Biochemist: Which surface does this antibody Fv cover on its target, a sponge HEAT repeat domain-containing protein?

The target sequence: MAHKKRSSRFVIPPLPKKCGDQTPDEILNLSRHPDPKERRRALHEMCPCQTLAEVDMLWDRIIEMTDDEDPIVRDQALHNLGDGSPKSLEYRILEVLEKRYNDKDKNVRKKARKMYTAYQHNGKWNVL

The starting Fv: VH: QVQLVQSGAEVKKPGSSVKVSCKASGGTFSNSSISWVRQAPGQGLEWMGGIAIGVGRTNYAQKFQGRVTITADESTSTAYMELSSLRSEDTAVYYCARREFDSGSSSDFIIWGQGTMVTVSS VL: DIQMTQSPSTLSASVGDRVTITCRASQSVSNYLAWYQQKPGKAPKLLIYKASTLESGVPSRFSGSGSGTEFTLTISSLQPDDFATYYCQQFYSSPFTFGGGTKVEIK

Predicted starting complex, target first:
Amino acid sequence: MAHKKRSSRFVIPPLPKKCGDQTPDEILNLSRHPDPKERRRALHEMCPCQTLAEVDMLWDRIIEMTDDEDPIVRDQALHNLGDGSPKSLEYRILEVLEKRYNDKDKNVRKKARKMYTAYQHNGKWNVL
Amino acid sequence: QVQLVQSGAEVKKPGSSVKVSCKASGGTFSNSSISWVRQAPGQGLEWMGGIAIGVGRTNYAQKFQGRVTITADESTSTAYMELSSLRSEDTAVYYCARREFDSGSSSDFIIWGQGTMVTVSS
Amino acid sequence: DIQMTQSPSTLSASVGDRVTITCRASQSVSNYLAWYQQKPGKAPKLLIYKASTLESGVPSRFSGSGSGTEFTLTISSLQPDDFATYYCQQFYSSPFTFGGGTKVEIK
């Protein structure tokens, strides 16, 4: 696991009023925060309209976060995948949707099923 | 608490088929997947395929594509693996392994059945 | 298919030794890696999942580390019960392939 110290030394953080200005390392560090609201905020910073969505390590982290212990984080991670994930992730995302299909959280379950159903009908999961 | 109990040992002739059952108890069967893994005598573990129970989607290793069929019956909480066109090289212990998707405890934990010996001999 | 390469294939060690087993993936598997212990005639037993999370009931002398393509299972002080074969398995994408195994033998 990369330590927080490494990411903070090489990047001058931008002023916080801009979405998507943080470095990949800063966002990844926030995504491991003990508070689920902070982990959800990290995912919000990874949104395609607001984040560095093309960086492969961020997409791997978003997929990992679909397994988060807290449903608010899993819900946001599914949202990130449904909002603009690359076609190259198709089979990875399909496995995520299968895994969350019967999630114990009602909102996560509903979202996963919506994305899975859209995929079955249209070959696309970007319906959030 | 979660257990997998497999059907008993089988002796088969080349060219025949075998169907091994894997009955699950405990946990939520529909929120899990079942994998089938084999181990020939003195050899390593070889993933054959699996089924995501909730959606019913199967995946097979290319080596077994066309010879293996994996199914599940949610009403009995039982998964099945059928291997056809048996050869002597298919002599192995066949395991089922259950992967629970319980994200609330962050557990993607895996429970194994006891194994089923399948001997293919003339 | 993602190839998983374990090293060493066989390892001789004494009780009390620190043992390190390595698993390398042919492409990134993120943290989707599990470690198993298997004794002769028995089913594999899960030790570690998601690369570093210790399964309930597994002794704390076992630890896992790594992400991406490089993973390590460490036994901090080998005990008599730890002589077994160890396997890694990736869960990043199907087929969910195993490493070739590492047999830990008494020196």
């Amino acid at each position: 696991m990369a330590h927080k110290k490494r990411s903070s030394r090489f990047v001058i953080p931008p002023l916080p009023k801009k979405c998507g200005d943080q470095t990949p390392d800063e966002i990844l560090n926030l995504s491991r925060h003990p508070d689920p609201k902070e982990r959800r905020r990290a995912l919000h910073e990874m949104c395609p309209c607001q984040t560095l969505a093309e960086v492969d390590m961020l997409w791997d982290r978003i997929i990992e976060m679909t397994d988060d212990e807290d449903p608010i984080v899993r819900d946001q991670a599914l949202h990130n995948l449904g909002d603009g994930s690359p076609k190259s992730l198709e089979y990875r995302i399909l496995e995520v949707l299968e895994k969350r299909y019967n999630d114990k959280d009602k909102n996560v379950r509903k979202k996963a099923r919506k994305m899975y159903t859209a995929y079955q009908h249209n070959g696309k999961w970007n319906v959030l | 608490q979660v257990q997998l109990v497999q059907s008993g040992a089988e002796v088969k002739k080349p060219g025949s088929s075998v169907k091994v059952s894997c009955k699950a108890s405990g946990g939520t069967f529909s929120n899990s997947s079942i994998s089938w893994v084999r181990q020939a005598p003195g050899q390593g573990l070889e993933w054959m395929g699996g089924i995501a129970i909730g959606v019913g989607r199967t995946n097979y290793a290319q080596k077994f594509q066309g010879r293996v069929t994996i199914t599940a019956d949610e009403s009995t909480s039982t998964a099945y693996m059928e291997l056809s066109s048996l050869r002597s090289e298919d002599t192995a212990v066949y395991y089922c392994a259950r992967r629970e998707f319980d994200s609330g405890s962050s557990s993607d934990f895996i429970i194994w059945g006891q194994g089923t010996m399948v001997t293919v001999s003339s | 298919d993602i190839q998983m390469t374990q090293s060493p294939s066989t390892l001789s060690a004494s009780v009390g030794d620190r043992v390190t087993i390595t698993c390398r993936a042919s492409q990134s598997v993120s943290n989707y890696l599990a470690w198993y212990q298997q004794k002769p005639g028995k089913a594999p037993k899960l030790l570690i999942y998601k690369a570093s999370t210790l399964e309930s009931g597994v002794p704390s002398r076992f630890s896992g580390s790594g992400s991406g393509t490089e993973f390590t299972l460490t036994i901090s002080s080998l005990q008599p019960d730890d002589f077994a074969t160890y396997y890694c398995q990736q869960f990043y994408s199907s087929p969910f392939t195993f490493g070739g195994g590492t047999k830990v033998e008494i020196k």

Structural biologist: A charged, mostly helical face. VL lies over Asp60 to Asp67, Arg92 and Glu95, while VH covers Leu94 to Asn102 and Tyr116. Numbering is sequential along each chain, and residues without VH or VL are the target's. Every binding verdict comes from assessing a computed structure, so nothing here is measured.

Biochemist: The first round is VH Val55Arg + VH Ser103His + VH Gly104Asp + VL Ser93Arg. VH Val55 packs against Glu98, Tyr101 and Tyr116; the others only graze the target. Would this strengthen the grip?

Structural biologist: No, the predicted grip is far weaker, with no reliable pose. Arginine may suit the valine's aromatic surroundings poorly.

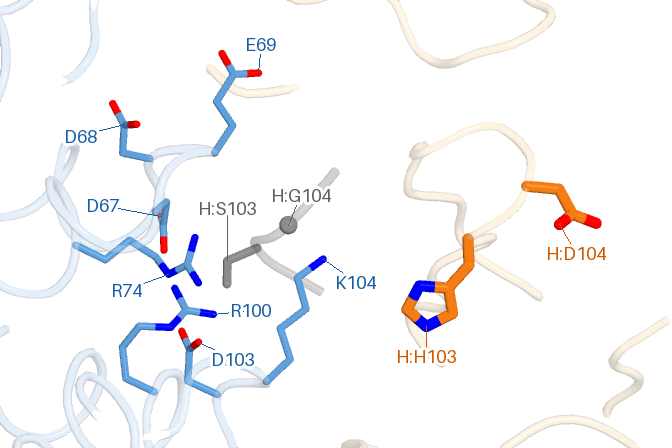
VH Ser103His + VH Gly104Asp overlaid on the parent pose near Glu69, Arg74 and Lys104, with old side chains gray, new ones orange and target residues blue. Each close-up shows one of several predicted models, with close polar atoms joined by dashes; the text goes by what most predictions agree on, which may be fewer bonds.

Biochemist: In CDR-H2, VH Arg57 touches Leu94 and forms a salt bridge with Glu98; VH Asp102 brushes Lys104. Does VH Arg57Val + VH Asp102Met improve affinity?

Structural biologist: No, predicted affinity drops sharply, and the pose is uncertain. Valine lacks arginine's reach and charge, which may contribute.

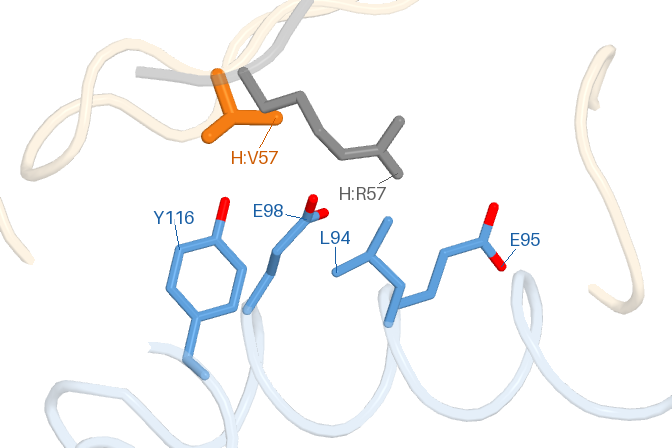
VH Arg57Val overlaid on the parent pose near Leu94 and Glu98.

Biochemist: VH Gly54 skims Tyr101 and Asn102. VL Tyr32 packs against Ile63 and Glu64, hydrogen-bonding to Asp67 and the Ile63 backbone. Would VH Gly54Leu + VL Tyr32Phe bind weaker or stronger?

Structural biologist: Stronger, by prediction, so this becomes the parent sequence. The leucine rests on Tyr101 and Asn102, and the phenylalanine keeps the ring's packing. Added nonpolar contact may outweigh the lost hydrogen bonds.

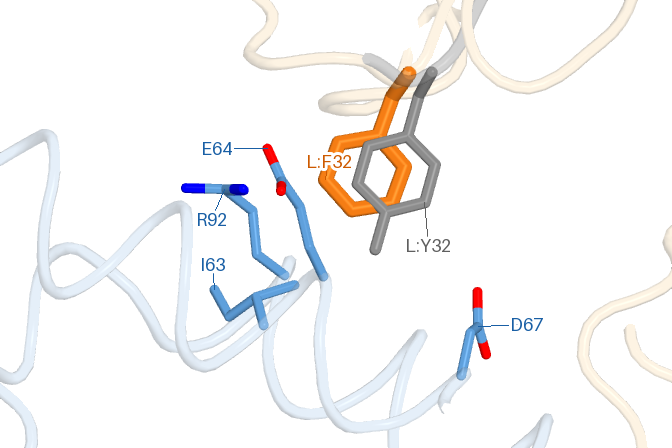
VL Tyr32Phe beside Ile63, Glu64 and Asp67.

Biochemist: VL Tyr92, in CDR-L3, packs against and hydrogen-bonds to Asp60 and Arg92; VH Asp102 now grazes Arg100. Tighter or looser after VH Asp102Asn + VL Tyr92Leu?

Structural biologist: Looser, in the model. The asparagine gains a backbone hydrogen bond with Arg100, but the leucine merely packs against Arg92. Losing the tyrosine's polar contacts is the likelier cost.

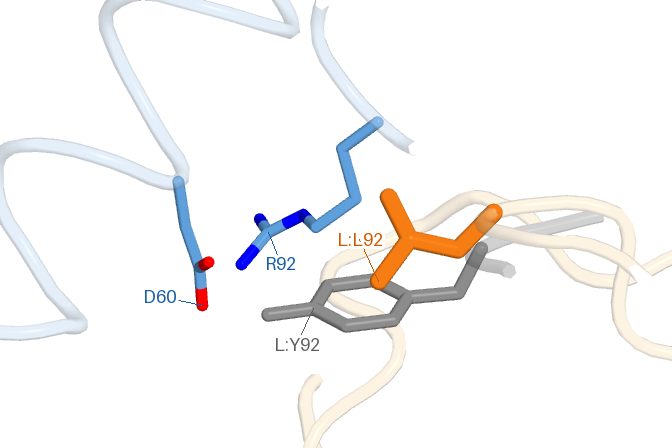
VL Tyr92Leu beside Asp60 and Arg92.

Biochemist: VH Ala52 touches Glu98, VH Val55 retains its original packing, and VH Ser103 skims Asn102 to Lys104. How does VH Ala52Gly + VH Val55Phe + VH Ser103Leu fare?

Structural biologist: It is predicted to fare better and becomes the parent sequence. The phenylalanine adds Leu97 to the valine's contacts, and backbone hydrogen bonds to Glu98 appear, though VH Arg57 loses its salt bridge. The new leucine touches Asn102 and pairs backbones with Lys104. Glycine may make room for the ring, but no edit is isolated.

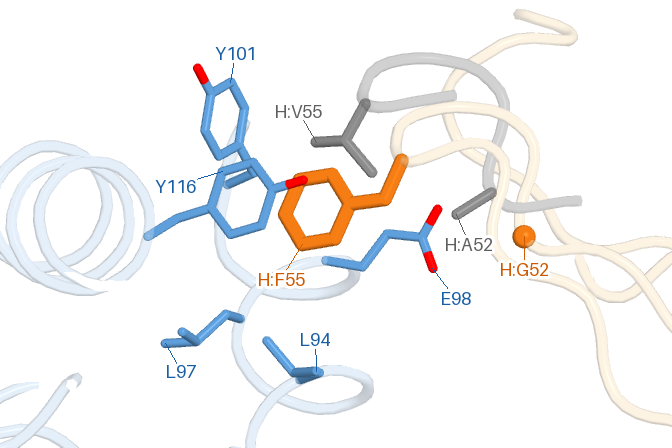
VH Ala52Gly + VH Val55Phe near Leu97, Glu98, Tyr101 and Tyr116.

Biochemist: VH Arg57 touches Leu94, VH Leu103 holds Asn102 and Lys104, and VL Phe32 covers Ile63 and Glu64. Would VH Arg57Lys + VH Leu103Met + VL Phe32Gln strengthen the grip?

Structural biologist: No, predicted binding stays roughly level, so the parent sequence stands. Methionine reproduces leucine's contacts, and lysine adds Tyr91, perhaps offsetting the glutamine's loss of contact.

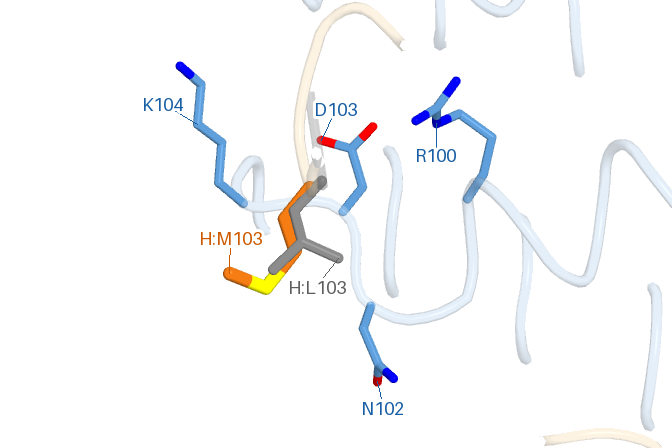
VH Leu103Met beside Asn102 and Lys104.

Biochemist: Next is VH Leu54Tyr + VH Arg99Gln + VH Leu103Thr + VL Tyr92Asn. The old residues meet Glu98 and Tyr101; the like-charged Lys99; Asn102 and Lys104; and Asp60 and Arg92, respectively. Does affinity improve?

Structural biologist: No, computed affinity falls steeply. The tyrosine loses Glu98, the threonine disengages, and the asparagine keeps only a hydrogen bond to Arg92. Those losses probably swamp any relief of charge repulsion.

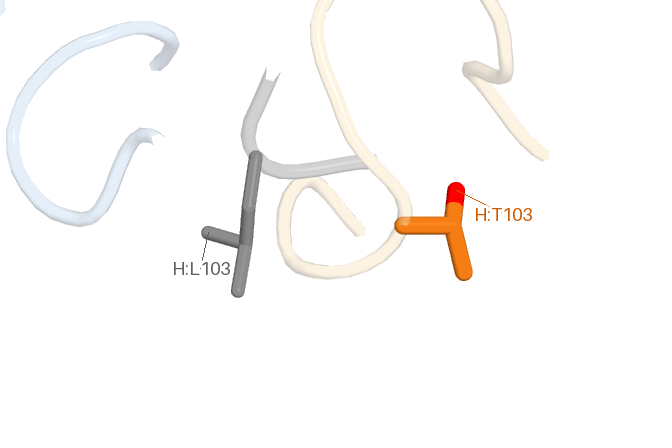
VH Leu103Thr, with the old binder overlaid on the new pose and no target residue close enough to draw.

Biochemist: VH Phe55 lies against Leu97, Glu98, Tyr101 and Tyr116. VL Ser30 bonds to Glu64, and VL Tyr92 to Asp60 and Arg92. Weaker or stronger with VH Phe55Tyr + VL Ser30Thr + VL Tyr92Gly?

Structural biologist: Much weaker, the prediction says, without a dependable pose. Removing the VL ring or adding a hydroxyl to the VH ring could each be responsible.

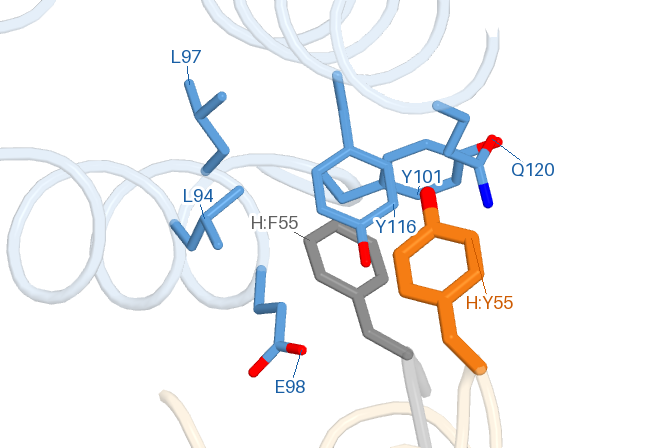
VH Phe55Tyr near Leu97, Tyr101 and Tyr116.

Biochemist: VH Ile53 grazes Glu98, and VL Asn31 rests on Glu64. Tighter or looser after VH Ile53Leu + VL Asn31Ser?

Structural biologist: Neither, as modelled, so neither edit is kept. The leucine's backbone bonds to Glu98 and the serine bonds to Glu64, but such bonds may gain little over those with water.

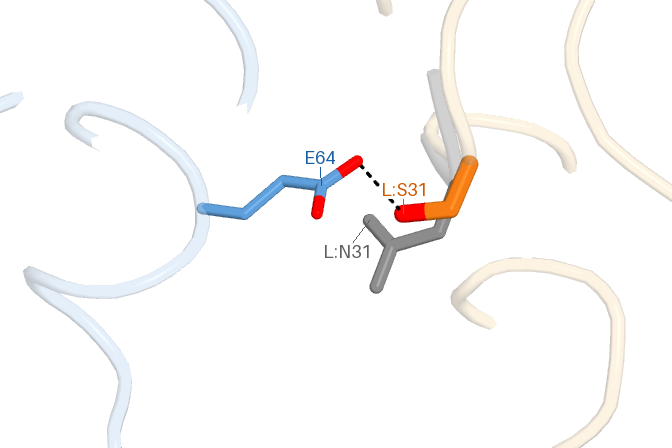
VL Asn31Ser beside Glu64.

Biochemist: VH Leu54 packs against Glu98 and Tyr101, VH Ser105 has no lasting contact, and VL Tyr92 holds Asp60 and Arg92. How does VH Leu54Phe + VH Ser105Arg + VL Tyr92Gly fare?

Structural biologist: Far worse, by prediction. The pose shifts, CDR-H2 loses backbone bonds to Glu98, and the arginine finds no partner. The glycine abandons both of the tyrosine's partners, plausibly removing an anchor.

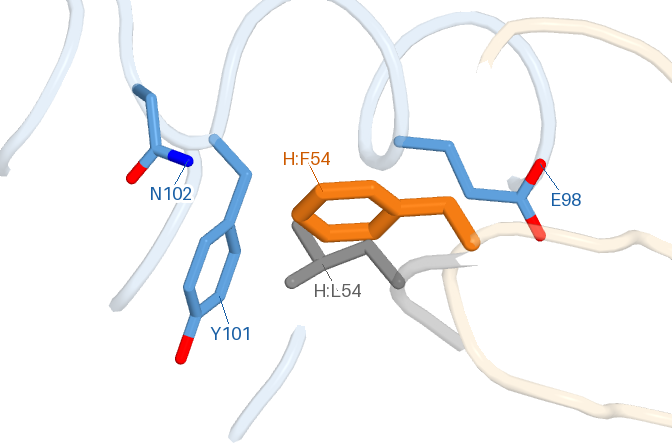
VH Leu54Phe beside Glu98 and Tyr101.

Biochemist: In CDR-H3, VH Phe101 covers Glu98 and Lys99, and VH Leu103 holds Asn102 and Lys104; VL Asn31 touches Glu64. Would VH Phe101Pro + VH Leu103Ala + VL Asn31Ser strengthen the grip?

Structural biologist: No, the modelled grip weakens greatly. Proline keeps only Lys99, and alanine hardly reaches the target. The serine was tolerated earlier, which points to the smaller CDR-H3 side chains.

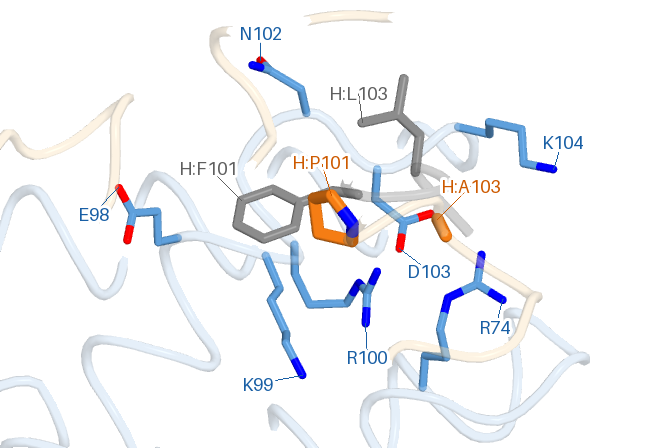
VH Phe101Pro + VH Leu103Ala near Glu98, Lys99, Asn102 and Lys104.

Biochemist: VL Phe32 covers Ile63 and Glu64, VL Lys50 pairs with Asp67, and VL Phe96 brushes Glu95. Does VL Phe32Ile + VL Lys50Arg + VL Phe96Ala improve affinity?

Structural biologist: No, expected affinity drops. Arginine keeps the salt bridge, while isoleucine and alanine make no lasting contact. Glutamine at VL 32 also lost contact without a net penalty, so the contacts don't settle the cause.

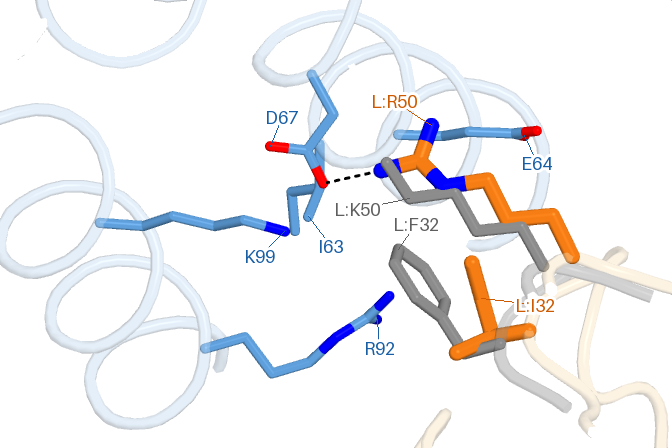
VL Phe32Ile + VL Lys50Arg near Ile63, Glu64 and Asp67.

Biochemist: VH Gly52 skims Glu98, and VL Tyr92 bonds to Asp60 and Arg92. Would VH Gly52Ala + VL Tyr92Phe bind weaker or stronger?

Structural biologist: Weaker, the model suggests. The ring still packs but loses its hydrogen bonds, and VH Leu54 and VH Phe55 lose their backbone bonds to Glu98. The missing hydroxyl, the added methyl or both could be responsible.

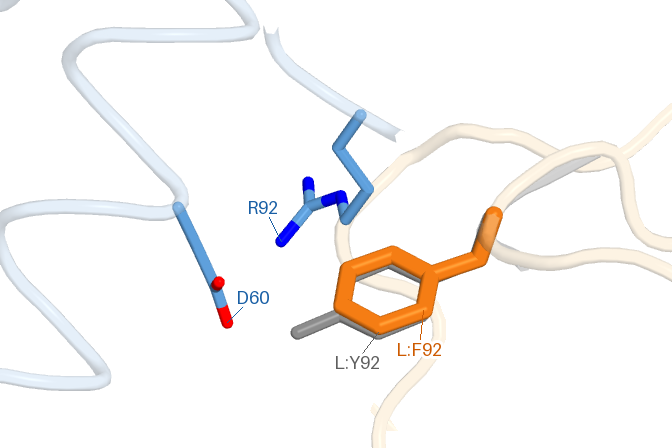
VL Tyr92Phe beside Asp60 and Arg92.

Biochemist: VH Gly56 grazes Glu98, VH Asp102 now pairs with Arg100, and VL Ser30 touches Asp60 and bonds to Glu64. Tighter or looser after VH Gly56Arg + VH Asp102Glu + VL Ser30His?

Structural biologist: Looser, by prediction. Histidine trades Glu64 for Asp56 and a bond to Asp60, while arginine and glutamate find no steady partners. Both VH loops also lose nothing obvious in bulk, so the cost may lie in fit, with contacts to Arg100 and Asn102 gone.

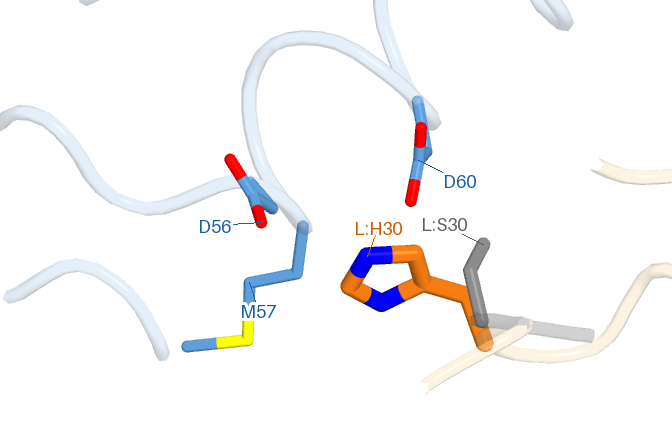
VL Ser30His near Asp56 and Asp60, with the old binder overlaid on the new pose.

Biochemist: VH Asp102 has that Arg100 salt bridge, VL Ser93 and VL Ser94 lack steady contacts, and VL Phe96 brushes Glu95. How does VH Asp102Asn + VL Ser93Ile + VL Ser94Pro + VL Phe96Leu fare?

Structural biologist: Better, as computed, making it the parent sequence. The proline packs against Tyr91, which the isoleucine and leucine graze. The neutral asparagine bonds to both Asp67 and Arg100, and VH Arg99 pairs with Glu95. The same asparagine appeared in a losing round, so the CDR-L3 edits may matter as much.

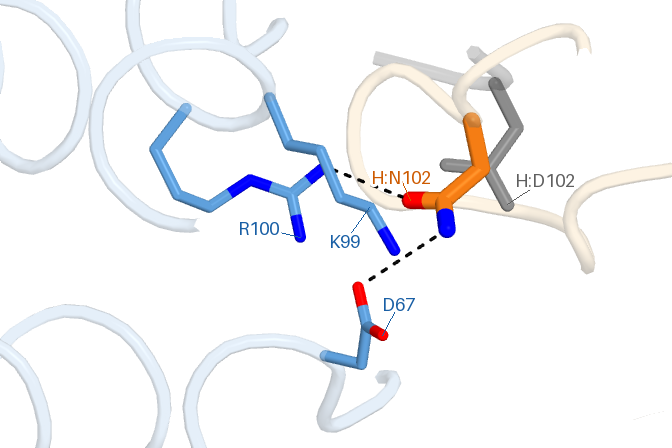
VH Asp102Asn beside Asp67 and Arg100.

Biochemist: VH Phe55 still contacts Leu97, Glu98, Tyr101 and Tyr116, and VL Phe32 now touches Ile63 and Arg92. Would VH Phe55Pro + VL Phe32Tyr strengthen the grip?

Structural biologist: No, the predicted grip weakens. Proline loses Leu97, and tyrosine loses Ile63. Proline also lacks an amide hydrogen, which may explain why the loop's backbone bonds to Glu98 vanish.

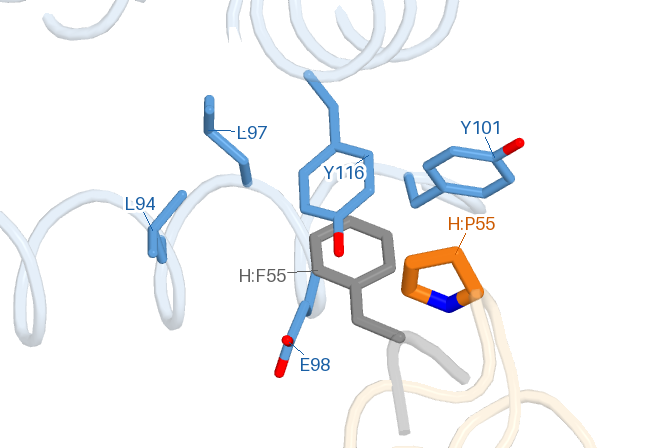
VH Phe55Pro near Leu97, Glu98 and Tyr101.

Biochemist: VH Gly52 skims Glu98 beside that same VH Phe55, VH Asp108 pairs with Lys99, and VL Ser30 bonds to Glu64. Does VH Gly52Gln + VH Phe55Leu + VH Asp108Gly + VL Ser30Asp improve affinity?

Structural biologist: No, predicted affinity plunges, leaving no trustworthy pose. Crowding in CDR-H2, a lost salt bridge and an acid facing Asp60 and Glu64 could all contribute.

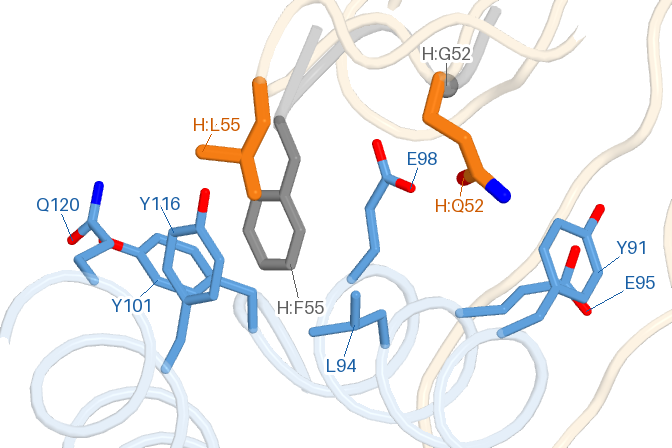
VH Gly52Gln + VH Phe55Leu overlaid on the parent pose near Glu98, Tyr101 and Tyr116.

Biochemist: Which design comes out best overall?

Structural biologist: The parent sequence from round fifteen, predicted to bind far better than the start. It carries VH Ala52Gly + Gly54Leu + Val55Phe + Asp102Asn + Ser103Leu and VL Tyr32Phe + Ser93Ile + Ser94Pro + Phe96Leu.

Its sequence: VH: QVQLVQSGAEVKKPGSSVKVSCKASGGTFSNSSISWVRQAPGQGLEWMGGIGILFGRTNYAQKFQGRVTITADESTSTAYMELSSLRSEDTAVYYCARREFNLGSSSDFIIWGQGTMVTVSS VL: DIQMTQSPSTLSASVGDRVTITCRASQSVSNFLAWYQQKPGKAPKLLIYKASTLESGVPSRFSGSGSGTEFTLTISSLQPDDFATYYCQQFYIPPLTFGGGTKVEIK

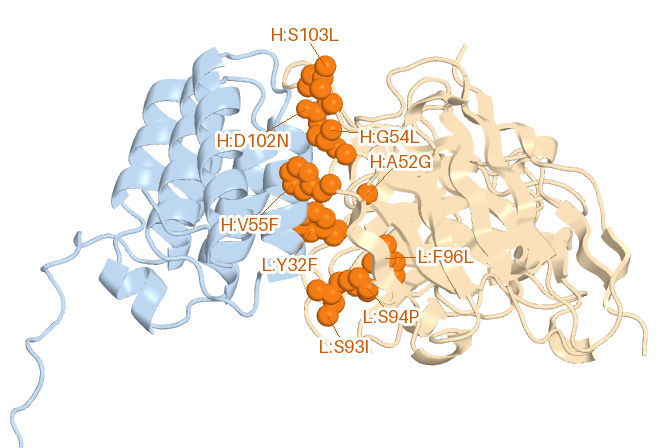
The final complex, with the target pale blue, the binder pale orange and side chains differing from the start as orange spheres.

Biochemist: So what does this target want?

Structural biologist: The predictions favor glycine at VH 52, leucine at VH 54 and phenylalanine at VH 55, packing around Leu97, Tyr101 and Tyr116 while the backbone bonds to Glu98. In CDR-H3 they favor VH Phe101 over Lys99, asparagine at VH 102 between Asp67 and Arg100, and leucine or methionine at VH 103. VL Tyr92 supplies a ring and hydroxyl for Asp60 and Arg92, and VL Pro94 covers Tyr91. VL Lys50 and VH Asp108 complement Asp67 and Lys99.

Because edits came in groups, individual credit remains inferred. Still, the predictions argue against replacing VL Tyr92 or VH Phe55, enlarging VH Gly52, shrinking VH Leu103, or adding charges without a partner in reach.